A single lysine stands out as the only positively charged residue in an otherwise acidic and nonpolar site on the EfeO-type cupredoxin-like domain-containing protein from Hydrogenophaga. The binder aimed at this site is a 122-residue nanobody. All structures and effects described here come from computation, and none has been measured in an experiment.

Target sequence: MGSALGLAQADGMPTYRLTAREGRFEPAELVVPKGLKFRLEITNAGPDPVEFESLELRKEKVLAPGVTSSLVFRPLDAGRYRFFDDFHQTTGQGAIVAR

Starting nanobody: DVQLVESGGGSVQAGGSLRLSCAASGRTSSIRINAWFRQAPGKEREFVVAIISRSGDTSYADSVKGRFTISVDNAKDTVYLQMNSLKPEDTAVYYCAAKLRGRQSPTKRRYWGLGTQVTVSS

Predicted complex (target, then binder):
């Protein structure tokens, strides 16, 4: 594996992790390298349902309490791509920052 | 813009099965997420299951995994909850819910049914 590709899984795809807890995402800003396909693993560590949703990236995933699921993203141009938790819209805001 | 009516509740002995239905009317083609919640006497409403209508992506609460199954019949605008191996702790009013896609933001619209009672006796 090349050192420039970050944390790779068995399939060679870099994987980044996001946790929903107490109506918030951790981290709220997730930095990924621009121009590389990646996987996002999302864990709902709280007692309420969570929905990861990004209108800009047209991605969505529903997660019951305690569930971990993943999404795969195409290579992104440099920029900031917002996401939110549809069940906790006020507090559950975040962004993927590609750079 | 959507109305939801649950049916199929009732009383059963532990180990039994029930199938709940949630009939939707109105702007049903705009429904993005269907869900079931439940509320037992003296408790807060809790999440049971949700399904994203287009993808079929589902997520179940741990307490019902393997026993409950959600499904959607888009031709009938009806959502089902098949409940097998029922336990007394499943006793609750069950509410169906829908979240719609709007012209501006799909996340701003949530609708609830009036609920249907499920009682499971030991």
């Amino acid at each position: 594996m090349g050192s420039a590709l970050g944390l790779a899984q068995a399939d060679g795809m870099p994987t980044y992790r996001l946790t929903a807890r107490e109506g918030r995402f951790e981290p709220a800003e997730l930095v990924v390298p621009k121009g590389l396909k990646f996987r996002l693993e999302i864990t709902n560590a709280g007692p309420d349902p969570v929905e990861f949703e990004s209108l800009e990236l047209r991605k969505e995933k529903v997660l019951a309490p305690g569930v971990t699921s993943s999404l795969v993203f195409r290579p992104l141009d440099a920029g900031r791509y917002r996401f939110f938790d549809d069940f906790h819209q006020t507090t559950g805001q975040g962004a993927i920052v590609a750079r | 813009d959507v109305q939801l009516v649950e049916s199929g509740g009732g009383s059963v002995q532990a180990g039994g099965s029930l199938r709940l239905s949630c009939a939707a009317s109105g702007r049903t083609s705009s429904i993005r997420i269907n869900a079931w919640f439940r509320q037992a006497p003296g408790k807060e409403r809790e999440f049971v299951v949700a399904i994203i209508s287009r993808s079929g992506d589902t997520s179940y609460a741990d307490s019902v995994k393997g026993r409950f199954t959600i499904s959607v019949d888009n031709a009938k605008d009806t959502v089902y909850l098949q409940m097998n191996s029922l336990k007394p702790e499943d006793t609750a009013v069950y509410y169906c819910a829908a979240k719609l896609r709007g012209r501006q933001s799909p996340t701003k619209r949530r609708y609830w049914g009036l609920g249907t009672q499920v009682t499971v006796s030991s």

Residues are numbered sequentially along each chain, without an antibody numbering scheme. In the starting model, the binder's CDR1 places R32 among target E51, E53, E60 and D86, with I33 against E51. CDR2 residues I52, D57 and S59 line the target stretch from E60 to A64, which includes the lysine, K61. Framework F47 rests on target P49 and A64, and CDR3 residue K99 pairs with target D86. Each mutant is built on and compared with the parent sequence, meaning the best design so far.

D57Y, in CDR2, sends computed binding sharply down. The aspartate packs against target K61, forms a salt bridge with it and hydrogen-bonds to the backbone of V62. Tyrosine is bulkier and uncharged, so it probably cannot fill this role, and the mutant has no reliably modelled complex.

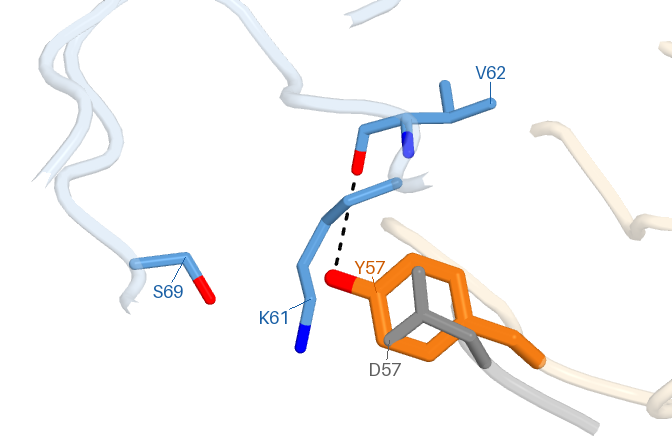
D57Y beside target K61, V62 and S69, with the old side chain in gray, the new one in orange and target residues in blue. Only one of the repeated predictions is pictured each time, with dashes for its possible hydrogen bonds; the description keeps to bonds found in a majority of the models.

S59G in CDR2 with R101S in CDR3 makes the modelled interaction weaker. S59 lies against target V62, L63 and A64 and hydrogen-bonds to the A64 backbone, whereas glycine only grazes V62. Position 101 has no persistent contact before or after, so the missing serine side chain is the likelier cause.

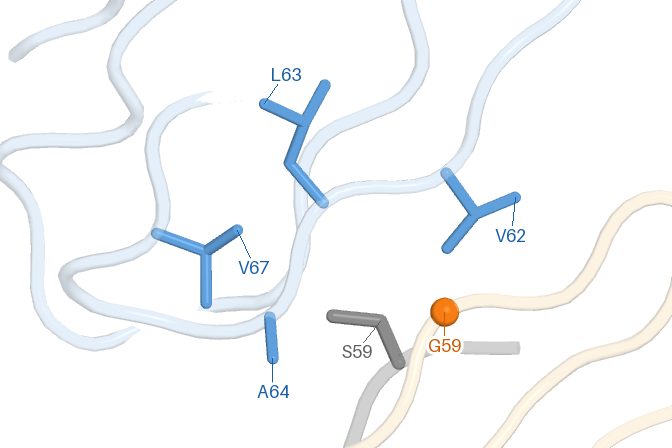
S59G with target V62, L63, A64 and V67.

Predicted affinity decreases steeply with D57G and S59K. Both CDR2 positions give up side chains that hydrogen-bond to the target backbone, and no dependable binding position emerges. Removing an acid and adding a lysine near target K61 plausibly replaces attraction with repulsion.

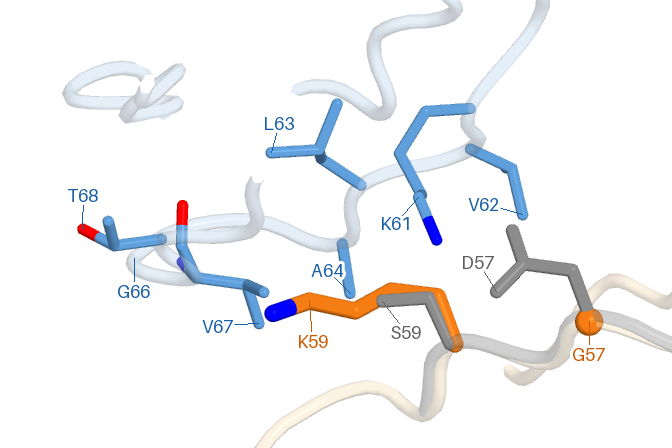
S59K and D57G, laid onto the parent's pose, with target K61 to A64 and G66 to T68.

The pair I52F and R101Y is computed to be highly unfavorable. I52 normally nestles against target E60, K61 and V62, while R101 has no regular partner. An aromatic ring may be too large at position 52, but the mutant's placement is too uncertain to separate the two mutations.

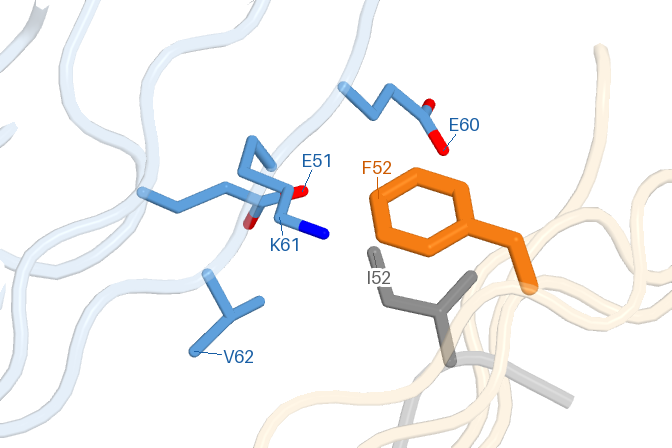
I52F with target E51, E60, K61 and V62.

S53R, in CDR2, is predicted to boost binding, and this mutant becomes the parent sequence. Neither serine nor arginine keeps a contact with the target, so direct contacts do not explain the gain. Extra positive charge near an acidic surface, or a shift in the loop, could contribute.

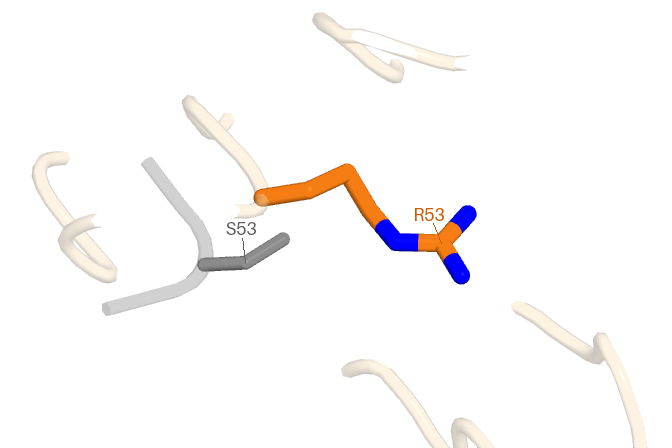
S53R, with no target residue close enough to be drawn.

With S59R and R103H, the modelled interaction gets much weaker. The small serine against target V62 to A64 becomes a long, charged residue, and CDR3 loses the arginine that lies on target F84. Crowding at position 59 is a reasonable guess, though the complex can no longer be placed with confidence.

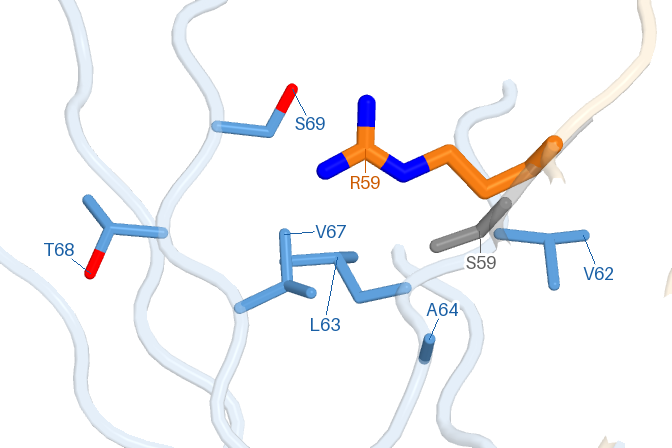
S59R with target V62, L63, A64, V67, T68 and S69.

R32G together with S55Y is predicted to diminish binding greatly. Glycine gives up the salt bridges to target E51, E53, E60 and D86. In CDR2, S55 had hydrogen-bonded to target E60, but tyrosine only brushes target R58, and the binder's D57 stops packing on K61. The acidic cluster thus loses polar partners from both loops.

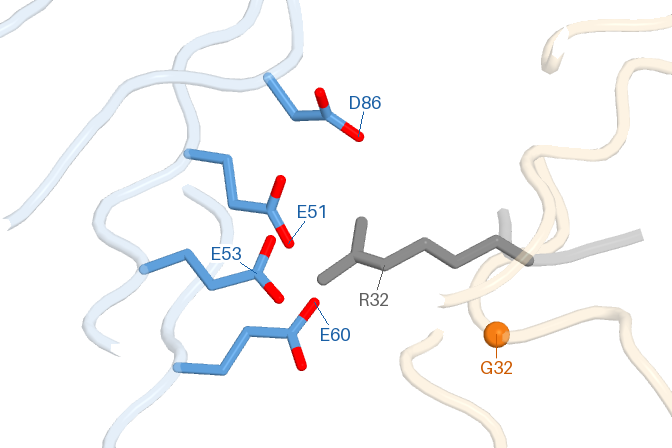
R32G with target E51, E53, E60 and D86.

For S59N combined with G102S, computed binding goes far down. Asparagine retains the serine's packing and its hydrogen bond to the target A64 backbone, and adds another to V62. In CDR3, S102 makes a glancing contact with target D86 where glycine had none. These contacts do not account for the drop, and an added hydrogen bond is no guarantee of a better design.

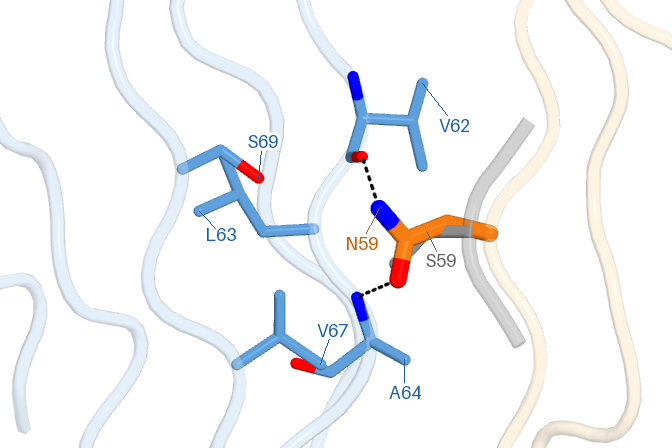
S59N with target V62, L63, A64, V67 and S69.

I33V and S59Q bring a large decrease in predicted affinity. Valine shortens a CDR1 side chain that now rests on target F87, and glutamine lengthens the one beside V62 to A64. Either could spoil a close fit, and there is no trustworthy model of the complex to tell which.

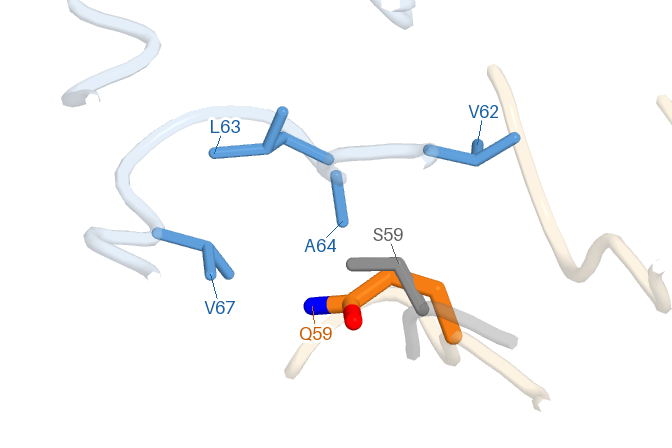
S59Q with target V62, L63, A64 and V67.

The CDR3 mutations K99R and K108Y make the modelled interaction stronger, and both enter the parent sequence. In the preceding model, K99 packs on target D86 and F87 and hydrogen-bonds to the D86 backbone. Arginine keeps that bond and the F87 contact while adding a salt bridge to D86, perhaps because its broad guanidinium group can reach backbone and carboxylate together. Position 108 has no lasting contact here with either residue, though its contribution cannot be excluded.

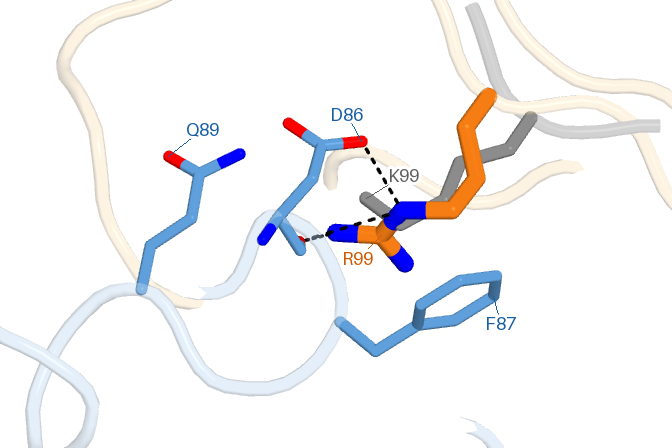
K99R with target D86, F87 and Q89.

Introducing R32I and R54V sends computed binding down by a wide margin. R32 had paired with the target's acidic cluster, and R54 in CDR2 with E60. Their nonpolar replacements offer carboxylates neither charge nor side-chain hydrogen bonds, which may be why no convincing complex forms.

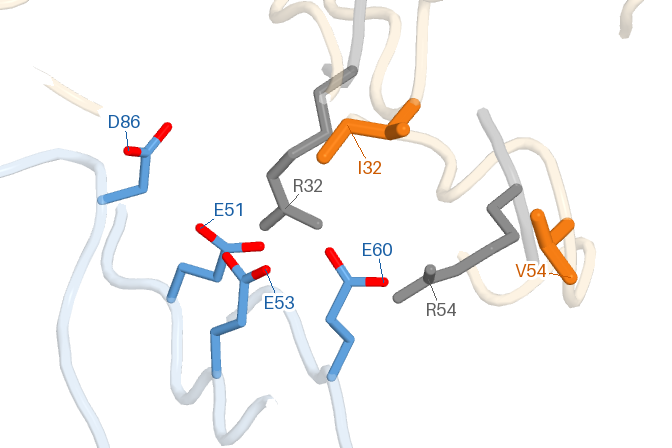
R32I and R54V with target E51, E53, E60 and D86.

I52L leaves predicted affinity essentially unchanged, and the parent keeps isoleucine. Leucine covers the same target residues, E51, E60, K61 and V62, while the binder's S55 gains packing and a backbone hydrogen bond with E60. This spot appears to accept either shape of medium-sized aliphatic side chain.

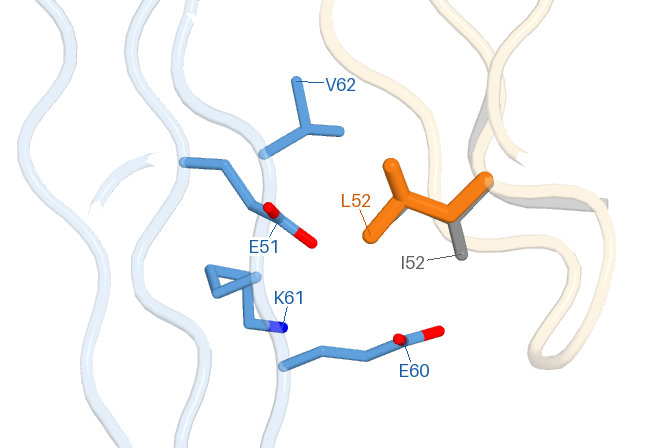
I52L with target E51, E60, K61 and V62.

I33M plus D57A is computed to be strongly unfavorable. Methionine still packs on target F87, but alanine loses the salt bridge to K61 and the hydrogen bond to V62, which it scarcely reaches. The binder's S59 picks up a bond to the V62 backbone, while R99 loses both its salt bridge and its backbone bond with target D86. The lost aspartate is the leading suspect, in line with D57Y.

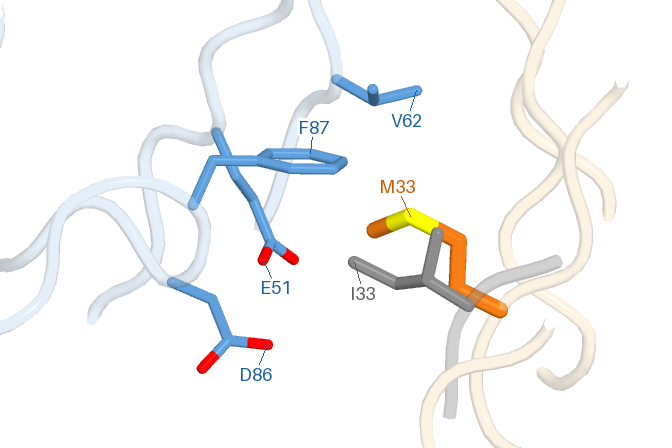
I33M with target E51, V62, D86 and F87.

I33T and R103F are predicted to diminish binding substantially. Threonine, smaller and more polar than isoleucine, makes only faint contact with target E51 and F87. F103 settles on target L55 and F84, where the arginine had merely skimmed Q89. The new nonpolar contact may not make up for looser packing at position 33 and the lost positive charge.

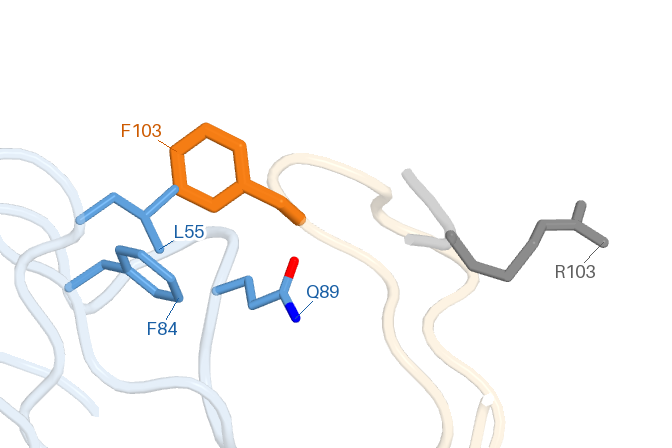
R103F with target L55, F84 and Q89, the parent binder laid onto the new pose.

The modelled interaction becomes far weaker with S55E in CDR2 and R109W in CDR3. Serine was only in light contact with target E60, but glutamate presses a like charge against it, probably at a cost. Tryptophan gains packing on target F87, where arginine had no stable contact. Elsewhere, binder F37 comes away from target P49, and I52 from E51.

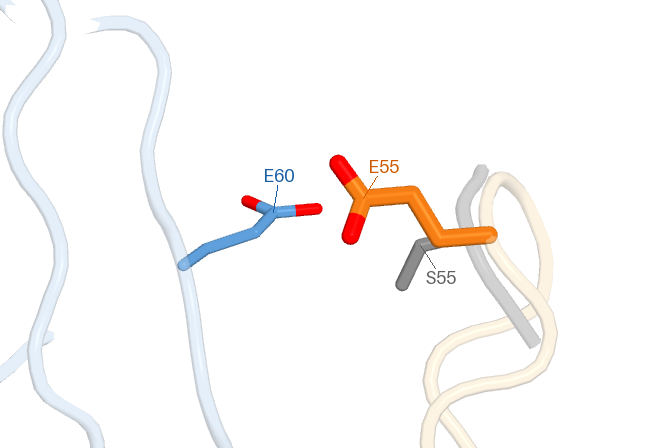
S55E with target E60.

A50N on its own decreases predicted affinity markedly. This CDR2 alanine only just reaches target V62, and the mutant cannot be positioned reliably. A larger, polar amide probably fits poorly in this nonpolar space, so even a residue with little contact can be hard to replace.

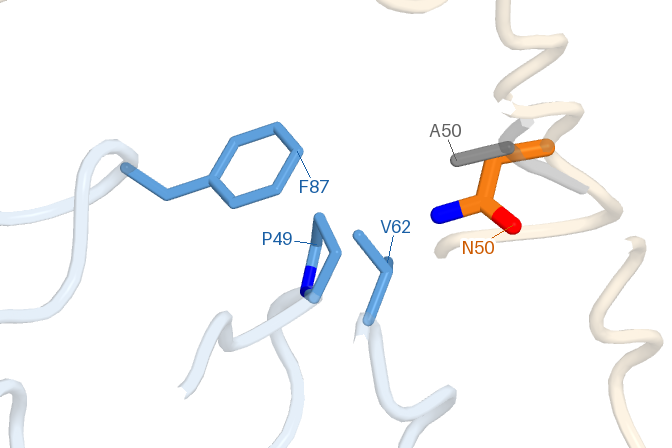
A50N with target P49, V62 and F87.

With R32H and R110Q, computed binding goes up, and both mutations pass into the parent sequence. Histidine trades the arginine's salt bridges for hydrogen bonds to target E51 and E53, and neighboring I33 gains packing on E51. Q110 in CDR3 lightly meets target F87, where arginine had no regular contact. Set beside the glycine and isoleucine mutants, this suggests that position 32 needs hydrogen-bonding ability more than full charge, although none of these mutations is tested alone.

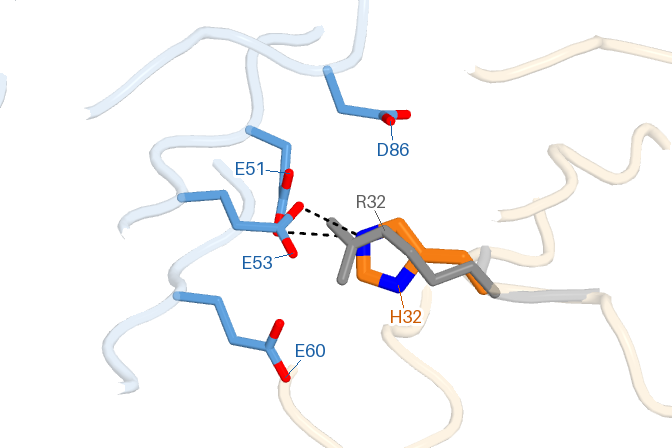
R32H with target E51, E53, E60 and D86.

R99K with P106F is computed to be unfavorable. Lysine keeps the packing on target D86 and F87 and the bond to the D86 backbone, but the salt bridge disappears. In CDR3, F106 lies on target Q93, whereas proline had grazed Q89, and H32 gains packing on target E51. The result fits a preference for arginine at 99, though losing a rigid proline may also matter.

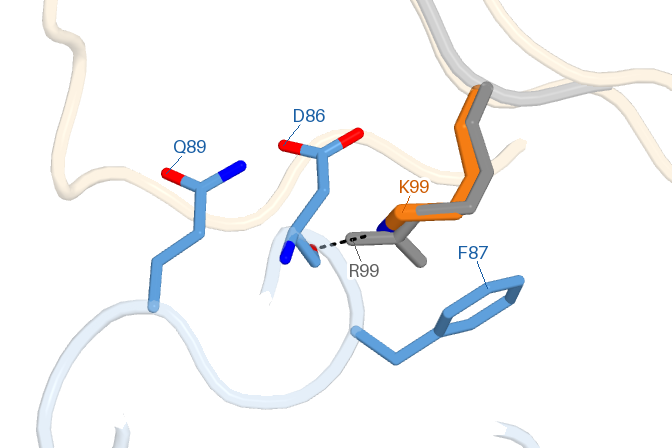
R99K with target D86, F87 and Q89.

T107D and Y108N make no appreciable difference to computed binding, so the parent sequence stays. Y108, which by now packs on target D86 and Q89, gives way to an asparagine that stays against Q89 and hydrogen-bonds to it and to the F87 backbone. D107 loses threonine's marginal contact with Q89, and H32 again packs on target E51. Polar bonds seem to offset the lost aromatic packing.

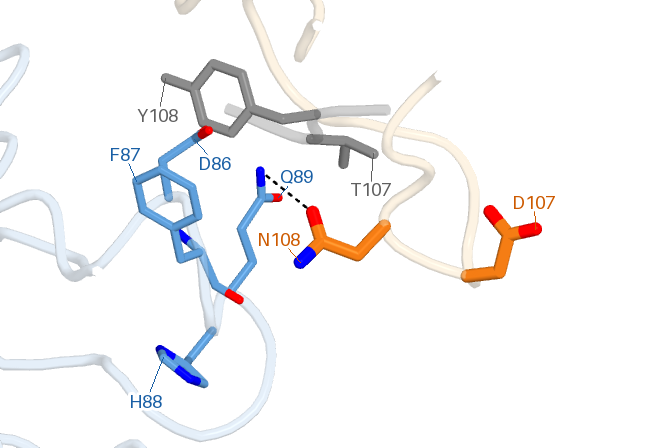
Y108N and T107D with target D86, F87, H88 and Q89, the parent binder laid onto the new pose.

The best design overall carries R32H, S53R, K99R, K108Y and R110Q. Its predicted affinity is far higher than that of the starting nanobody, and its interface is modelled with confidence.

Final nanobody: DVQLVESGGGSVQAGGSLRLSCAASGRTSSIHINAWFRQAPGKEREFVVAIIRRSGDTSYADSVKGRFTISVDNAKDTVYLQMNSLKPEDTAVYYCAARLRGRQSPTYRQYWGLGTQVTVSS

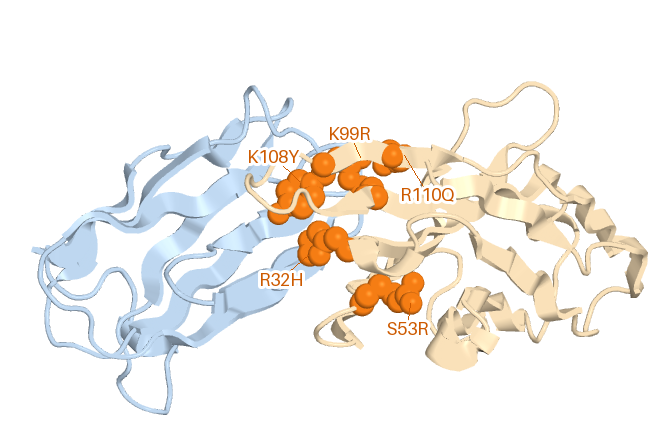
The whole final complex, with the target in pale blue, the binder in pale orange and side chains that differ from the start as orange spheres.

Along the target stretch from E60 to A64, the predictions favor a close fit from CDR2: aspartate at 57 for K61 and the V62 backbone, serine at 59 for the A64 backbone, isoleucine or leucine at 52, and a small alanine at 50. Framework F37 and F47 cover target P49, with F47 extending to A64 and P65.

The target's glutamates are best met by hydrogen-bond donors and positive charges. In the final model, binder H32 bonds to E51 and E53, R54 pairs with E60, and R101 has come to pair with E53 and E60. Arginine is also favored at 53, for reasons the contacts leave open. At the target's D86 and F87 loop, the predictions favor arginine at 99 and isoleucine at 33, while 108 appears to accept tyrosine or asparagine.

The changes to avoid, judged mostly from paired mutations, are replacing D57 or S59, adding bulk at 50 or 52, altering I33, leaving the acidic cluster without polar partners at 32 and 54, and putting a negative charge beside target E60.